The nanobody covers a largely helical surface of Porphyromonas shikimate dehydrogenase, where hydrophobic side chains lie among charged ones, along with a short stretch of strand and some neighbouring loops. All structures and binding effects here are model predictions, so experiments might tell a different story.

Target: MRVTRKYGLIGKGISYSRSPEIWQELWQKEGVGDCSFEIIDTDNPQSIIQQFRLDPSWYGLMVTTPYKETVLPLLDTLSIEAQEVGAVNAIAKSNGSLIGYNTDIAGFLAPLEGYLLEGNALVLGSGGASKAVRYALKSIGMNVAIVSRSPREGELSYNEVTTSYLASTRIIVNATPLGGPLFPDRCPDIPYSALTDKHILYDLSYLPPLRFLSVAPATCIKINGEDMLRAQAGVANGIFQRLGK

Starting nanobody: QVQLVESGGGLVQAGGSLRLSCAASGRTLSIYNVGWYRQAPGKQRELVAAIGRGGSTVYGDFVKGRFTISRGNAKNTVYLQMNSLSVEDTAVYYCAATNFALTLEEARDPPTYDYWGQGTQVTVSS

Structure prediction before any mutation:
């Protein structure tokens, strides 16, 4: 099968990315054989985006760290969510125009599709990943609290995440590196024995050991970051195929 | 996958009001972008209102402030409150949904939506 549609991921320091594998799996499941996915590790995203605009063989670009915010001025139109978040992870072309999307929000939400999402949400960690997750959870009407070791106004300390607090919590998102490859023997300090089959545990990490999930009761609903990684790519692929006809 | 069911249609006198409901069977609607469309006999399907999962709304030009789209408290329902109805509002009203990330222009375009209800008839008598 000849390659007739090219896609790529732009970022810096991204040779480790699993995106090429994930996109090939997506296309294989759909019976698509004419697409390719390239990692573009670059210091100059503007040049790559200009080439994307002009070269008809390129059908879509994914965008990762550190360019998700800085590419916005280079685009002609933004999706509603990309504009509200101020970040783009996918760029499509339509009728000569570059359109920026944020599929991370839909990607985070997609594994949650089959669940009734009522009650409170906890996001563990106050770093950059927690901002996007908070936005996604707020966008679907949940009350979201950020939990951190040094809480700012409006945030909770880990001591405030009590058994009583968890009784009204529906979803707990690990947005920390704890329990992943950097800190494999740690996990966020919450009362795991209070968790039940009404709780959704969502770890943004996808690399083993995923300790946040493994220490929780087997009856809990458990989602890891590979689900989000695959879902955001699936949403982006849907956009690219719809627009690239 | 998602099955949408509209309700709340019927016969109403000009100047009256109706509230349409759209519910998703077996799934939450809160993670979807949702639109209401209408189709009168002999006319093309046209946007009435759309609501993004983040709460942003878009309205068809003919609405002129008379209708309001909203999400229900249970997060599995989207409503269309229709006030000051006129005979020209007589149509079948459809609920539509997608998990696709949308521009404002895409929200207005029926092929953007992946899932459609069977529709509910609204008839406005003079």
């Amino acid at each position: 099968m000849r390659v007739t549609r090219k896609y790529g991921l732009i970022g810096k320091g991204i040779s480790y990315s699993r995106s090429p594998e994930i996109w090939q799996e997506l296309w294989q499941k759909e019976g698509v054989g004419d697409c390719s996915f390239e990692i573009i590790d670059t210091d100059n995203p503007q040049s790559i985006i200009q080439q994307f605009r002009l070269d008809p063989s390129w059908y879509g670009l994914m965008v990762t760290t550190p360019y998700k915010e800085t590419v916005l001025p280079l685009l002609d139109t933004l999706s509603i969510e990309a504009q509200e978040v101020g970040a783009v992870n996918a760029i499509a072309k339509s009728n000569g125009s570059l359109i920026g999307y944020n599929t991370d929000i839909a990607g985070f939400l997609a594994p949650l599709e089959g669940y009734l999402l009522e009650g409170n949400a906890l996001v563990l960690g106050s770093g950059g990943a927690s901002k996007a997750v908070r936005y996604a959870l707020k966008s679907i009407g949940m009350n979201v609290a950020i939990v951190s070791r040094s809480p700012r106004e409006g945030e909770l300390s880990y001591n405030e995440v009590t058994t009583s607090y968890l009784a009204s919590t529906r979803i707990i998102v690990n947005a920390t590196p704890l329990g992943g490859p950097l800190f494999p023997d740690r996990c966020p300090d919450i009362p795991y024995s209070a968790l039940t089959d009404k709780h959704i545990l969502y770890d943004l990490s996808y690399l083993p050991p995923l300790r946040f999930l493994s220490v929780a009761p087997a009856t809990c609903i458990k989602i890891n970051g590979e689900d989000m990684l695959r879902a955001q790519a699936g949403v982006a692929n849907g956009i690219f195929q719809r627009l690239g006809k | 996958q998602v099955q949408l069911v509209e309700s709340g249609g019927g016969l109403v006198q000009a100047g009256g009001s109706l509230r349409l409901s759209c519910a998703a069977s077996g799934r939450t609607l809160s993670i979807y972008n949702v639109g209401w469309y209408r189709q009168a006999p002999g006319k093309q399907r046209e946007l009435v209102a759309a609501i993004g999962r983040g709460g942003s709304t878009v309205y068809g030009d003919f609405v002129k402030g008379r209708f309001t789209i909203s999400r229900g408290n249970a997060k599995n329902t989207v409503y269309l409150q229709m006030n000051s109805l006129s005979v020209e509002d007589t149509a079948v009203y459809y609920c539509a949904a997608t998990n696709f990330a949308l521009t404002l222009e895409e929200a207005r375009d029926p092929p953007t939506y992946d899932y459609w209800g069977q529709g509910t008839q609204v008839t406005v008598s003079s």

Numbering is sequential along each chain, with no antibody scheme. Each mutant is compared with the reference, the best design so far.

## Mutant 1: Leu102Trp

Leu102, in the binder's CDR3, makes a backbone-to-backbone hydrogen bond with target Ile80. The mutant scores level with the reference, which stays. Tryptophan keeps the bond and adds packing against Ile80, so extra bulk seems tolerated but unrewarded.

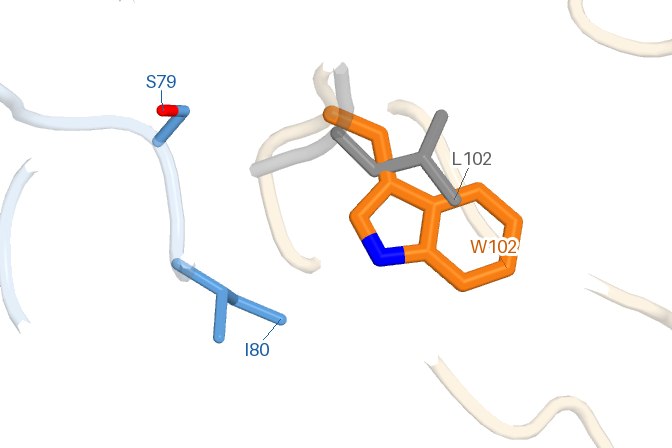
Leu102Trp beside target Ser79 and Ile80, with the old side chain gray, the new one orange and target residues blue. Here and below, any dashes link polar atoms that lie close in one sampled model; only those that persist from model to model count as bonds in the text.

## Mutant 2: Thr103Ile

Thr103 of CDR3 brushes the target from Thr77 to Ile80, and also at Ile99 and Tyr101. Isoleucine scores below the reference. The complex cannot be placed reliably, so contacts offer no explanation.

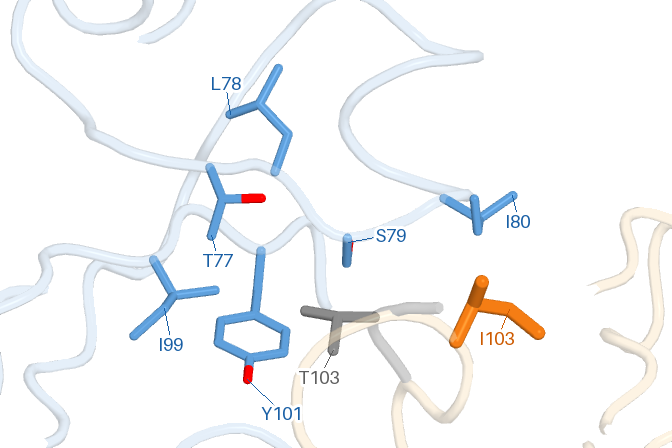
Thr103Ile with target Thr77 to Ile80, Ile99 and Tyr101.

## Mutant 3: Ala101Tyr + Glu106Ala

In CDR3, Ala101 lightly contacts target Glu81, Tyr101, Asn102 and Ile239, while Glu106 hydrogen-bonds to target Tyr101. The pair lands far below the reference, without a dependable pose. Crowding by the new ring or loss of the hydrogen bond could be responsible, but the edits cannot be separated.

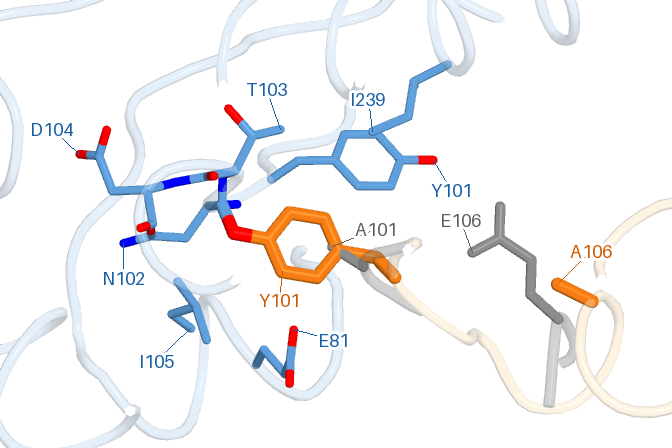
Ala101Tyr + Glu106Ala with target Glu81, Tyr101 to Ile105 and Ile239.

## Mutant 4: Ala107Leu

Ala107 in CDR3 has no consistent contact with the target. With leucine, the design scores far above the reference and replaces it. Leu107 only grazes target Ile80, while binder Thr103 settles against target Ser79 and binder Phe100 loses its packing with target Arg242. So light a touch hardly explains the gain; perhaps leucine helps position the loop.

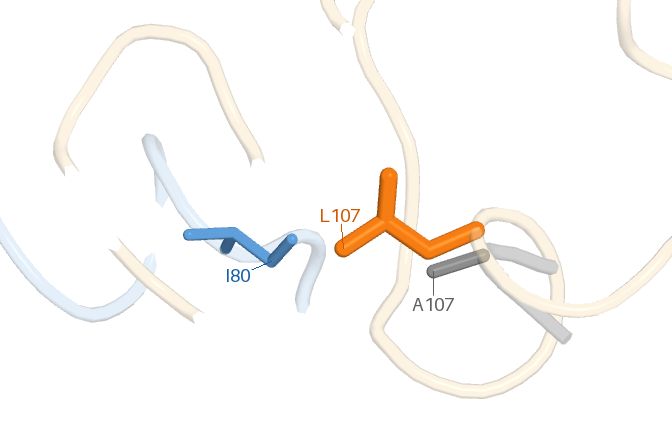
Ala107Leu near target Ile80.

## Mutant 5: Thr103Asn

Binder Thr103 now rests on target Ser79. Asparagine drops the design far below the reference and merely skims target Leu78, Ser79 and Ile80. Since both a hydrophobic and a polar replacement lose, the site probably suits threonine's particular combination of compact shape and hydroxyl.

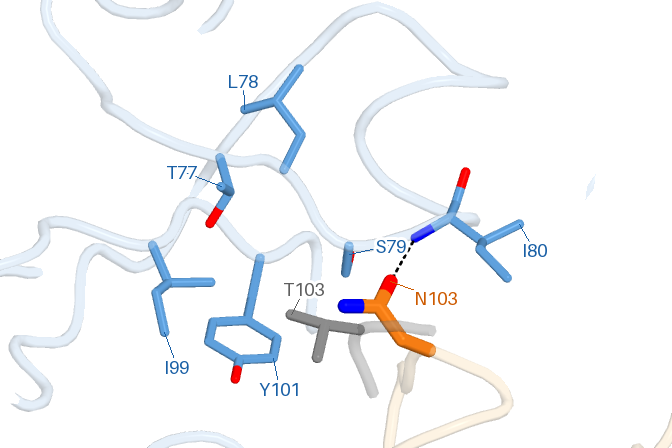
Thr103Asn with target Thr77 to Ile80, Ile99 and Tyr101.

## Mutant 6: Asn99Leu + Pro111Ser

Within CDR3, Asn99 just reaches target Ala106, and Pro111 has no lasting target contact. This mutant scores above the reference, and both edits carry forward. Leu99 packs against target Ala110, Ser111 brushes target Arg242, and binder Tyr32 gains packing with target Glu113. Leucine plausibly suits the nonpolar helix surface, though removing proline may also help the loop.

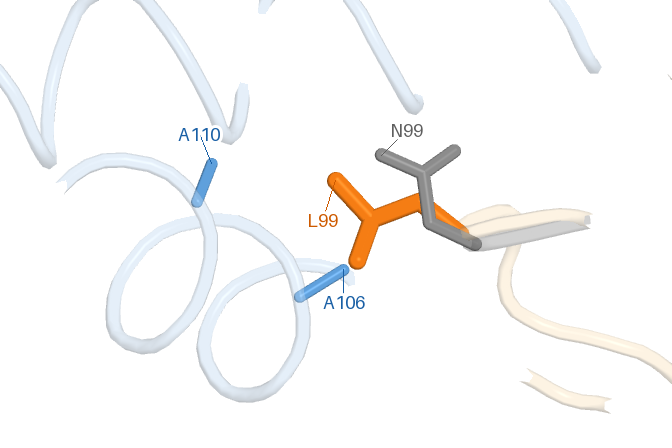
Asn99Leu with target Ala106 and Ala110.

## Mutant 7: Ser56Gly + Leu99Arg

Ser56 in CDR2 lies against target Ile80, and binder Leu99 against target Ala110. The result is far below the reference. Glycine gives up its contact, arginine trades the packing for a salt bridge with target Glu113, and binder Tyr32 stops packing there. The new charge pair apparently cannot repay these losses, although either edit could dominate.

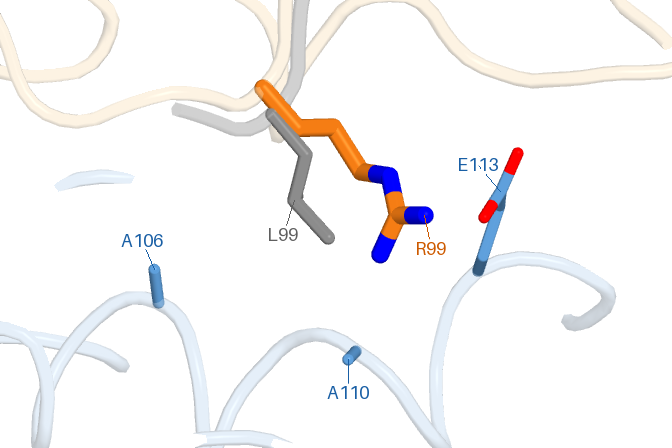
Leu99Arg with target Ala106, Ala110 and Glu113.

## Mutant 8: Phe100Ser

The ring of CDR3 Phe100 leans on a target helix at Val235 and Gly238. Serine scores above the reference and is kept. It makes only faint contact with target Val235 and Ile239, so new interactions do not explain the gain. The ring may have been an awkward fit.

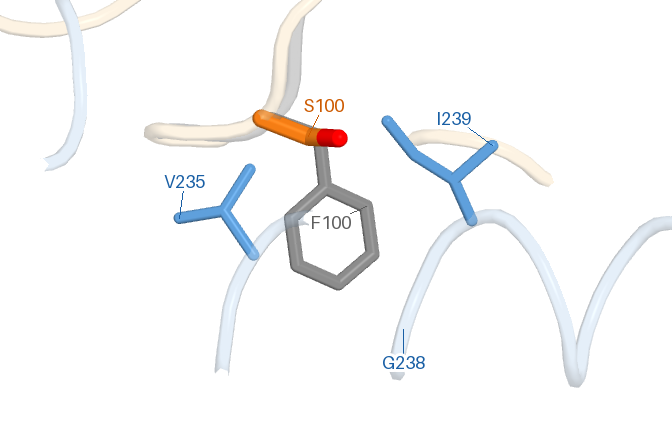
Phe100Ser with target Val235, Gly238 and Ile239.

## Mutant 9: Ala101Ile

Binder Ala101 now sits against target Tyr101. The edit puts the design far below the reference. Isoleucine additionally reaches target Glu81 and Ala106. Despite some new contacts elsewhere, binder Arg27 loses its salt bridge to target Glu113, and binder Ile31 and Arg53 lose packing with target Leu109 and Ala106, respectively. Bulk here probably nudges the other loops out of place.

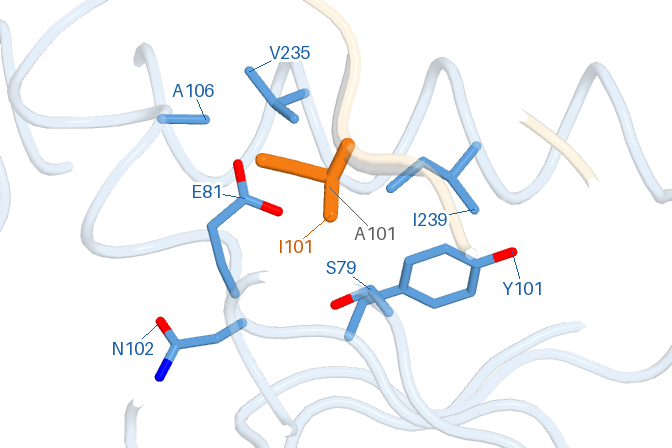
Ala101Ile among target residues including Glu81, Tyr101 and Ala106.

## Mutant 10: Ser56Thr

Binder Ser56 contacts target Ile80. Threonine scores about even with the reference and is not adopted. It holds the same contact, suggesting that the added methyl group fits but contributes little.

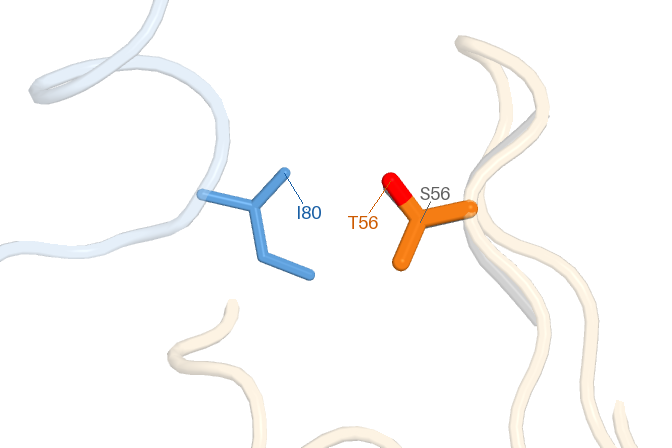
Ser56Thr beside target Ile80.

## Mutant 11: Ala101Met

The methyl group of binder Ala101 meets target Tyr101. Methionine comes in below the reference. It spreads over target Glu81, Tyr101, Asn102, Thr103, Ile105, Ala106 and Ile239, but binder Arg53 again loses target Ala106. The space seems best suited to alanine, and flexibility may explain why methionine costs less than branched isoleucine.

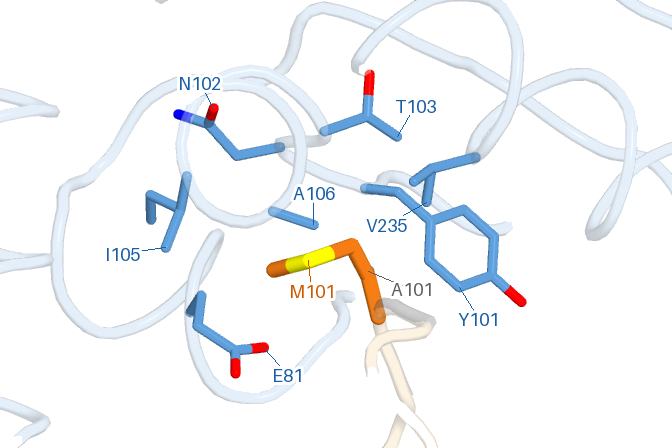
Ala101Met among target residues including Glu81, Tyr101, Ile105 and Ala106.

## Mutant 12: Thr28Leu

Thr28 in CDR1 grazes target Glu113 and Tyr115. The score hardly moves, and the reference stands. Leucine packs against target Leu117, a loop contact that appears to be worth little.

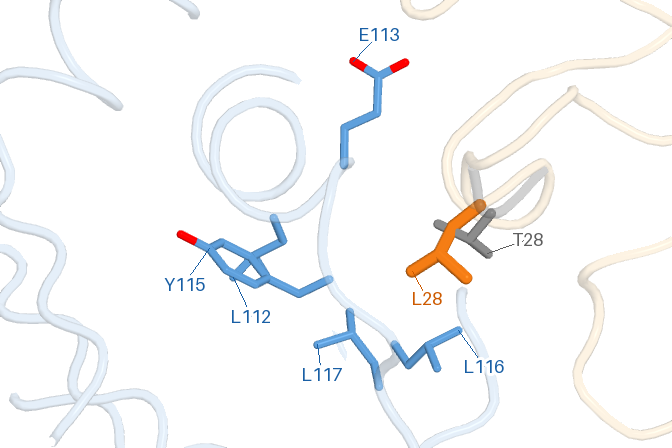
Thr28Leu with target Leu112, Glu113 and Tyr115 to Leu117.

## Mutant 13: Thr28Ile

The same binder threonine, lightly touching target Glu113 and Tyr115, becomes isoleucine. This too scores level, so threonine stays. Isoleucine reaches target Leu116 and Leu117, while binder Tyr32 loses packing with target Glu113. More hydrophobic coverage of this loop seems to bring no net benefit.

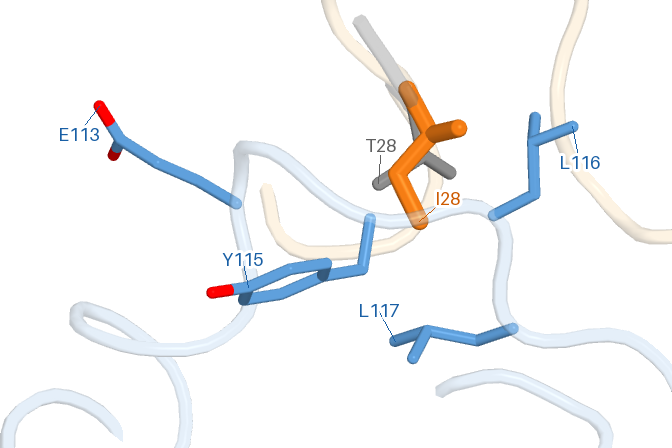
Thr28Ile with target Glu113 and Tyr115 to Leu117.

## Mutant 14: Leu102Pro

Binder Leu102 holds target Ile80 through their backbones. Proline scores on a par with the reference and is not carried forward. The hydrogen bond survives, and because proline has no backbone NH, the binder presumably supplies the carbonyl.

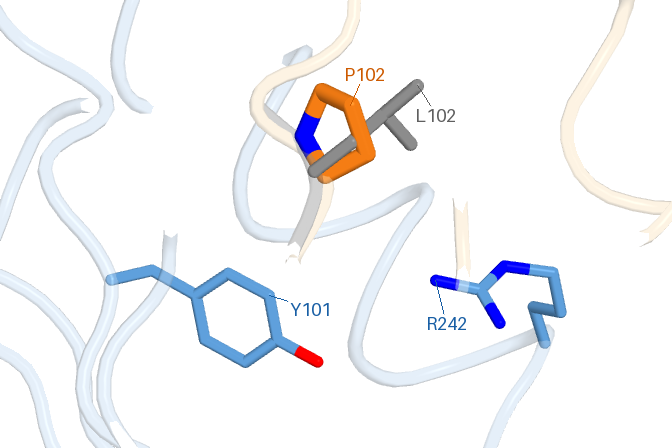
Leu102Pro with target Tyr101 and Arg242.

## Mutant 15: Tyr32Arg + Ser100Thr

CDR1 Tyr32 hydrogen-bonds to and lies against target Glu113, while binder Ser100 skims target Val235 and Ile239. Together the edits score far below the reference. The pose shifts, with Arg32 forming a salt bridge to target Glu81 and Thr100 meeting target Arg242. Binder Leu29 gains contacts, but its neighbours Arg27, Ser30 and Ile31 lose their holds on target Glu113, Ile140 and Leu109, respectively. The rearranged CDR1 interface is a likely cost, though neither edit is isolated.

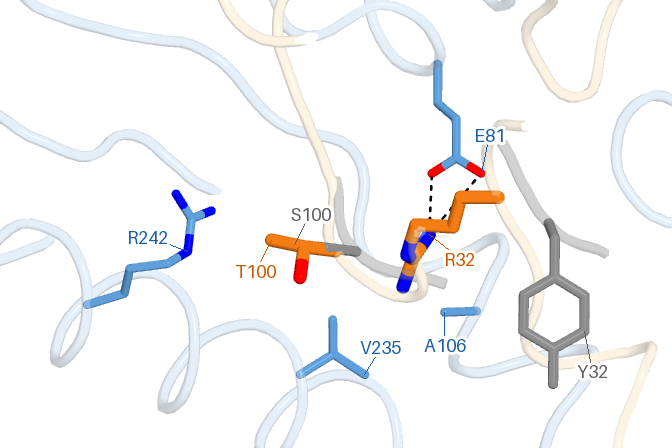
Tyr32Arg + Ser100Thr, with the old binder laid onto the new pose, near target Glu81, Ala106, Val235 and Arg242.

## Mutant 16: Leu102Asp + Ser111Arg

Binder Leu102 has its backbone bond to target Ile80, and binder Ser111 lightly touches target Arg242. The combination falls far below the reference. Aspartate keeps that bond and adds hydrogen bonds to target Ser79 and the Glu81 backbone, but brings its negative charge close to that glutamate. Arg111 only brushes target Arg242, and binder Ser56 loses target Ile80. Repulsion at position 102 would fit the tolerance of uncharged tryptophan and proline, although the arginine may also contribute.

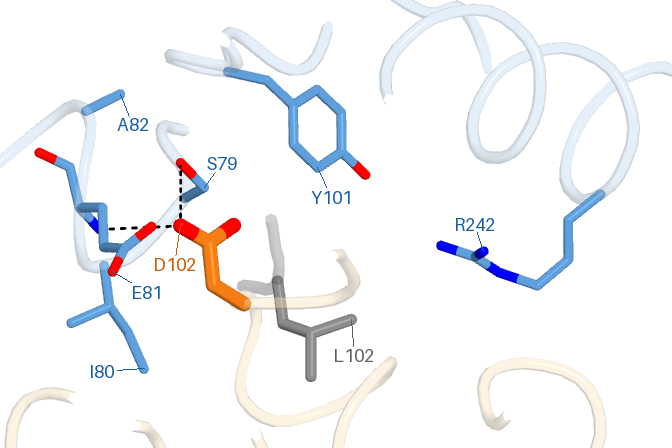
Leu102Asp with target Ser79 to Ala82, Tyr101 and Arg242.

## What the predictions favor

The best design is mutant 8, which carries Asn99Leu + Phe100Ser + Ala107Leu + Pro111Ser and scores far above the start, with a confidently predicted interface.

Final nanobody: QVQLVESGGGLVQAGGSLRLSCAASGRTLSIYNVGWYRQAPGKQRELVAAIGRGGSTVYGDFVKGRFTISRGNAKNTVYLQMNSLSVEDTAVYYCAATLSALTLEELRDPSTYDYWGQGTQVTVSS

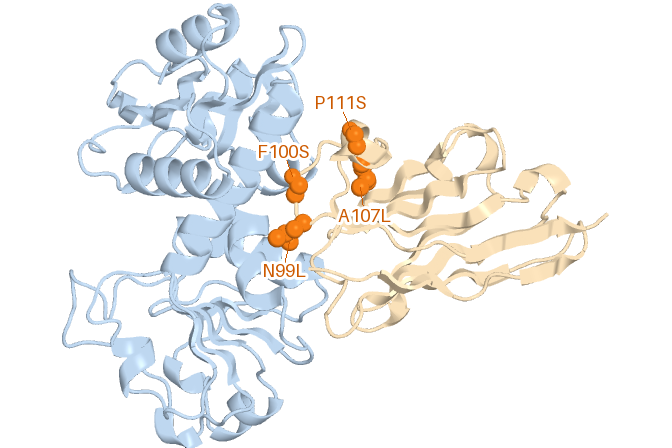
The final complex, with the target pale blue, the binder pale orange and side chains that differ from the start as orange spheres.

In the modelled interface, binder Arg27 and Tyr32 engage target Glu113, binder Arg53 pairs with target Glu81, and binder Glu106 links target Tyr101 and Arg242. Around these polar anchors, binder Ile31 covers target Leu109 and Ile140, binder Ser56 and Leu104 meet target Ile80, and framework Lys75 bonds to the backbone of target Ser139.

In CDR3, the predictions favor leucine at 107, serine over phenylalanine at 100, alanine at 101, threonine at 103, and leucine at 99 together with serine at 111. Binder positions 28 and 102 accept the uncharged replacements tried, and 56 accepts threonine. The predictions argue against added bulk at 101 and, less certainly because those edits come in pairs, against an acid at 102 or arginine at 32 or 99, even when it makes a new salt bridge.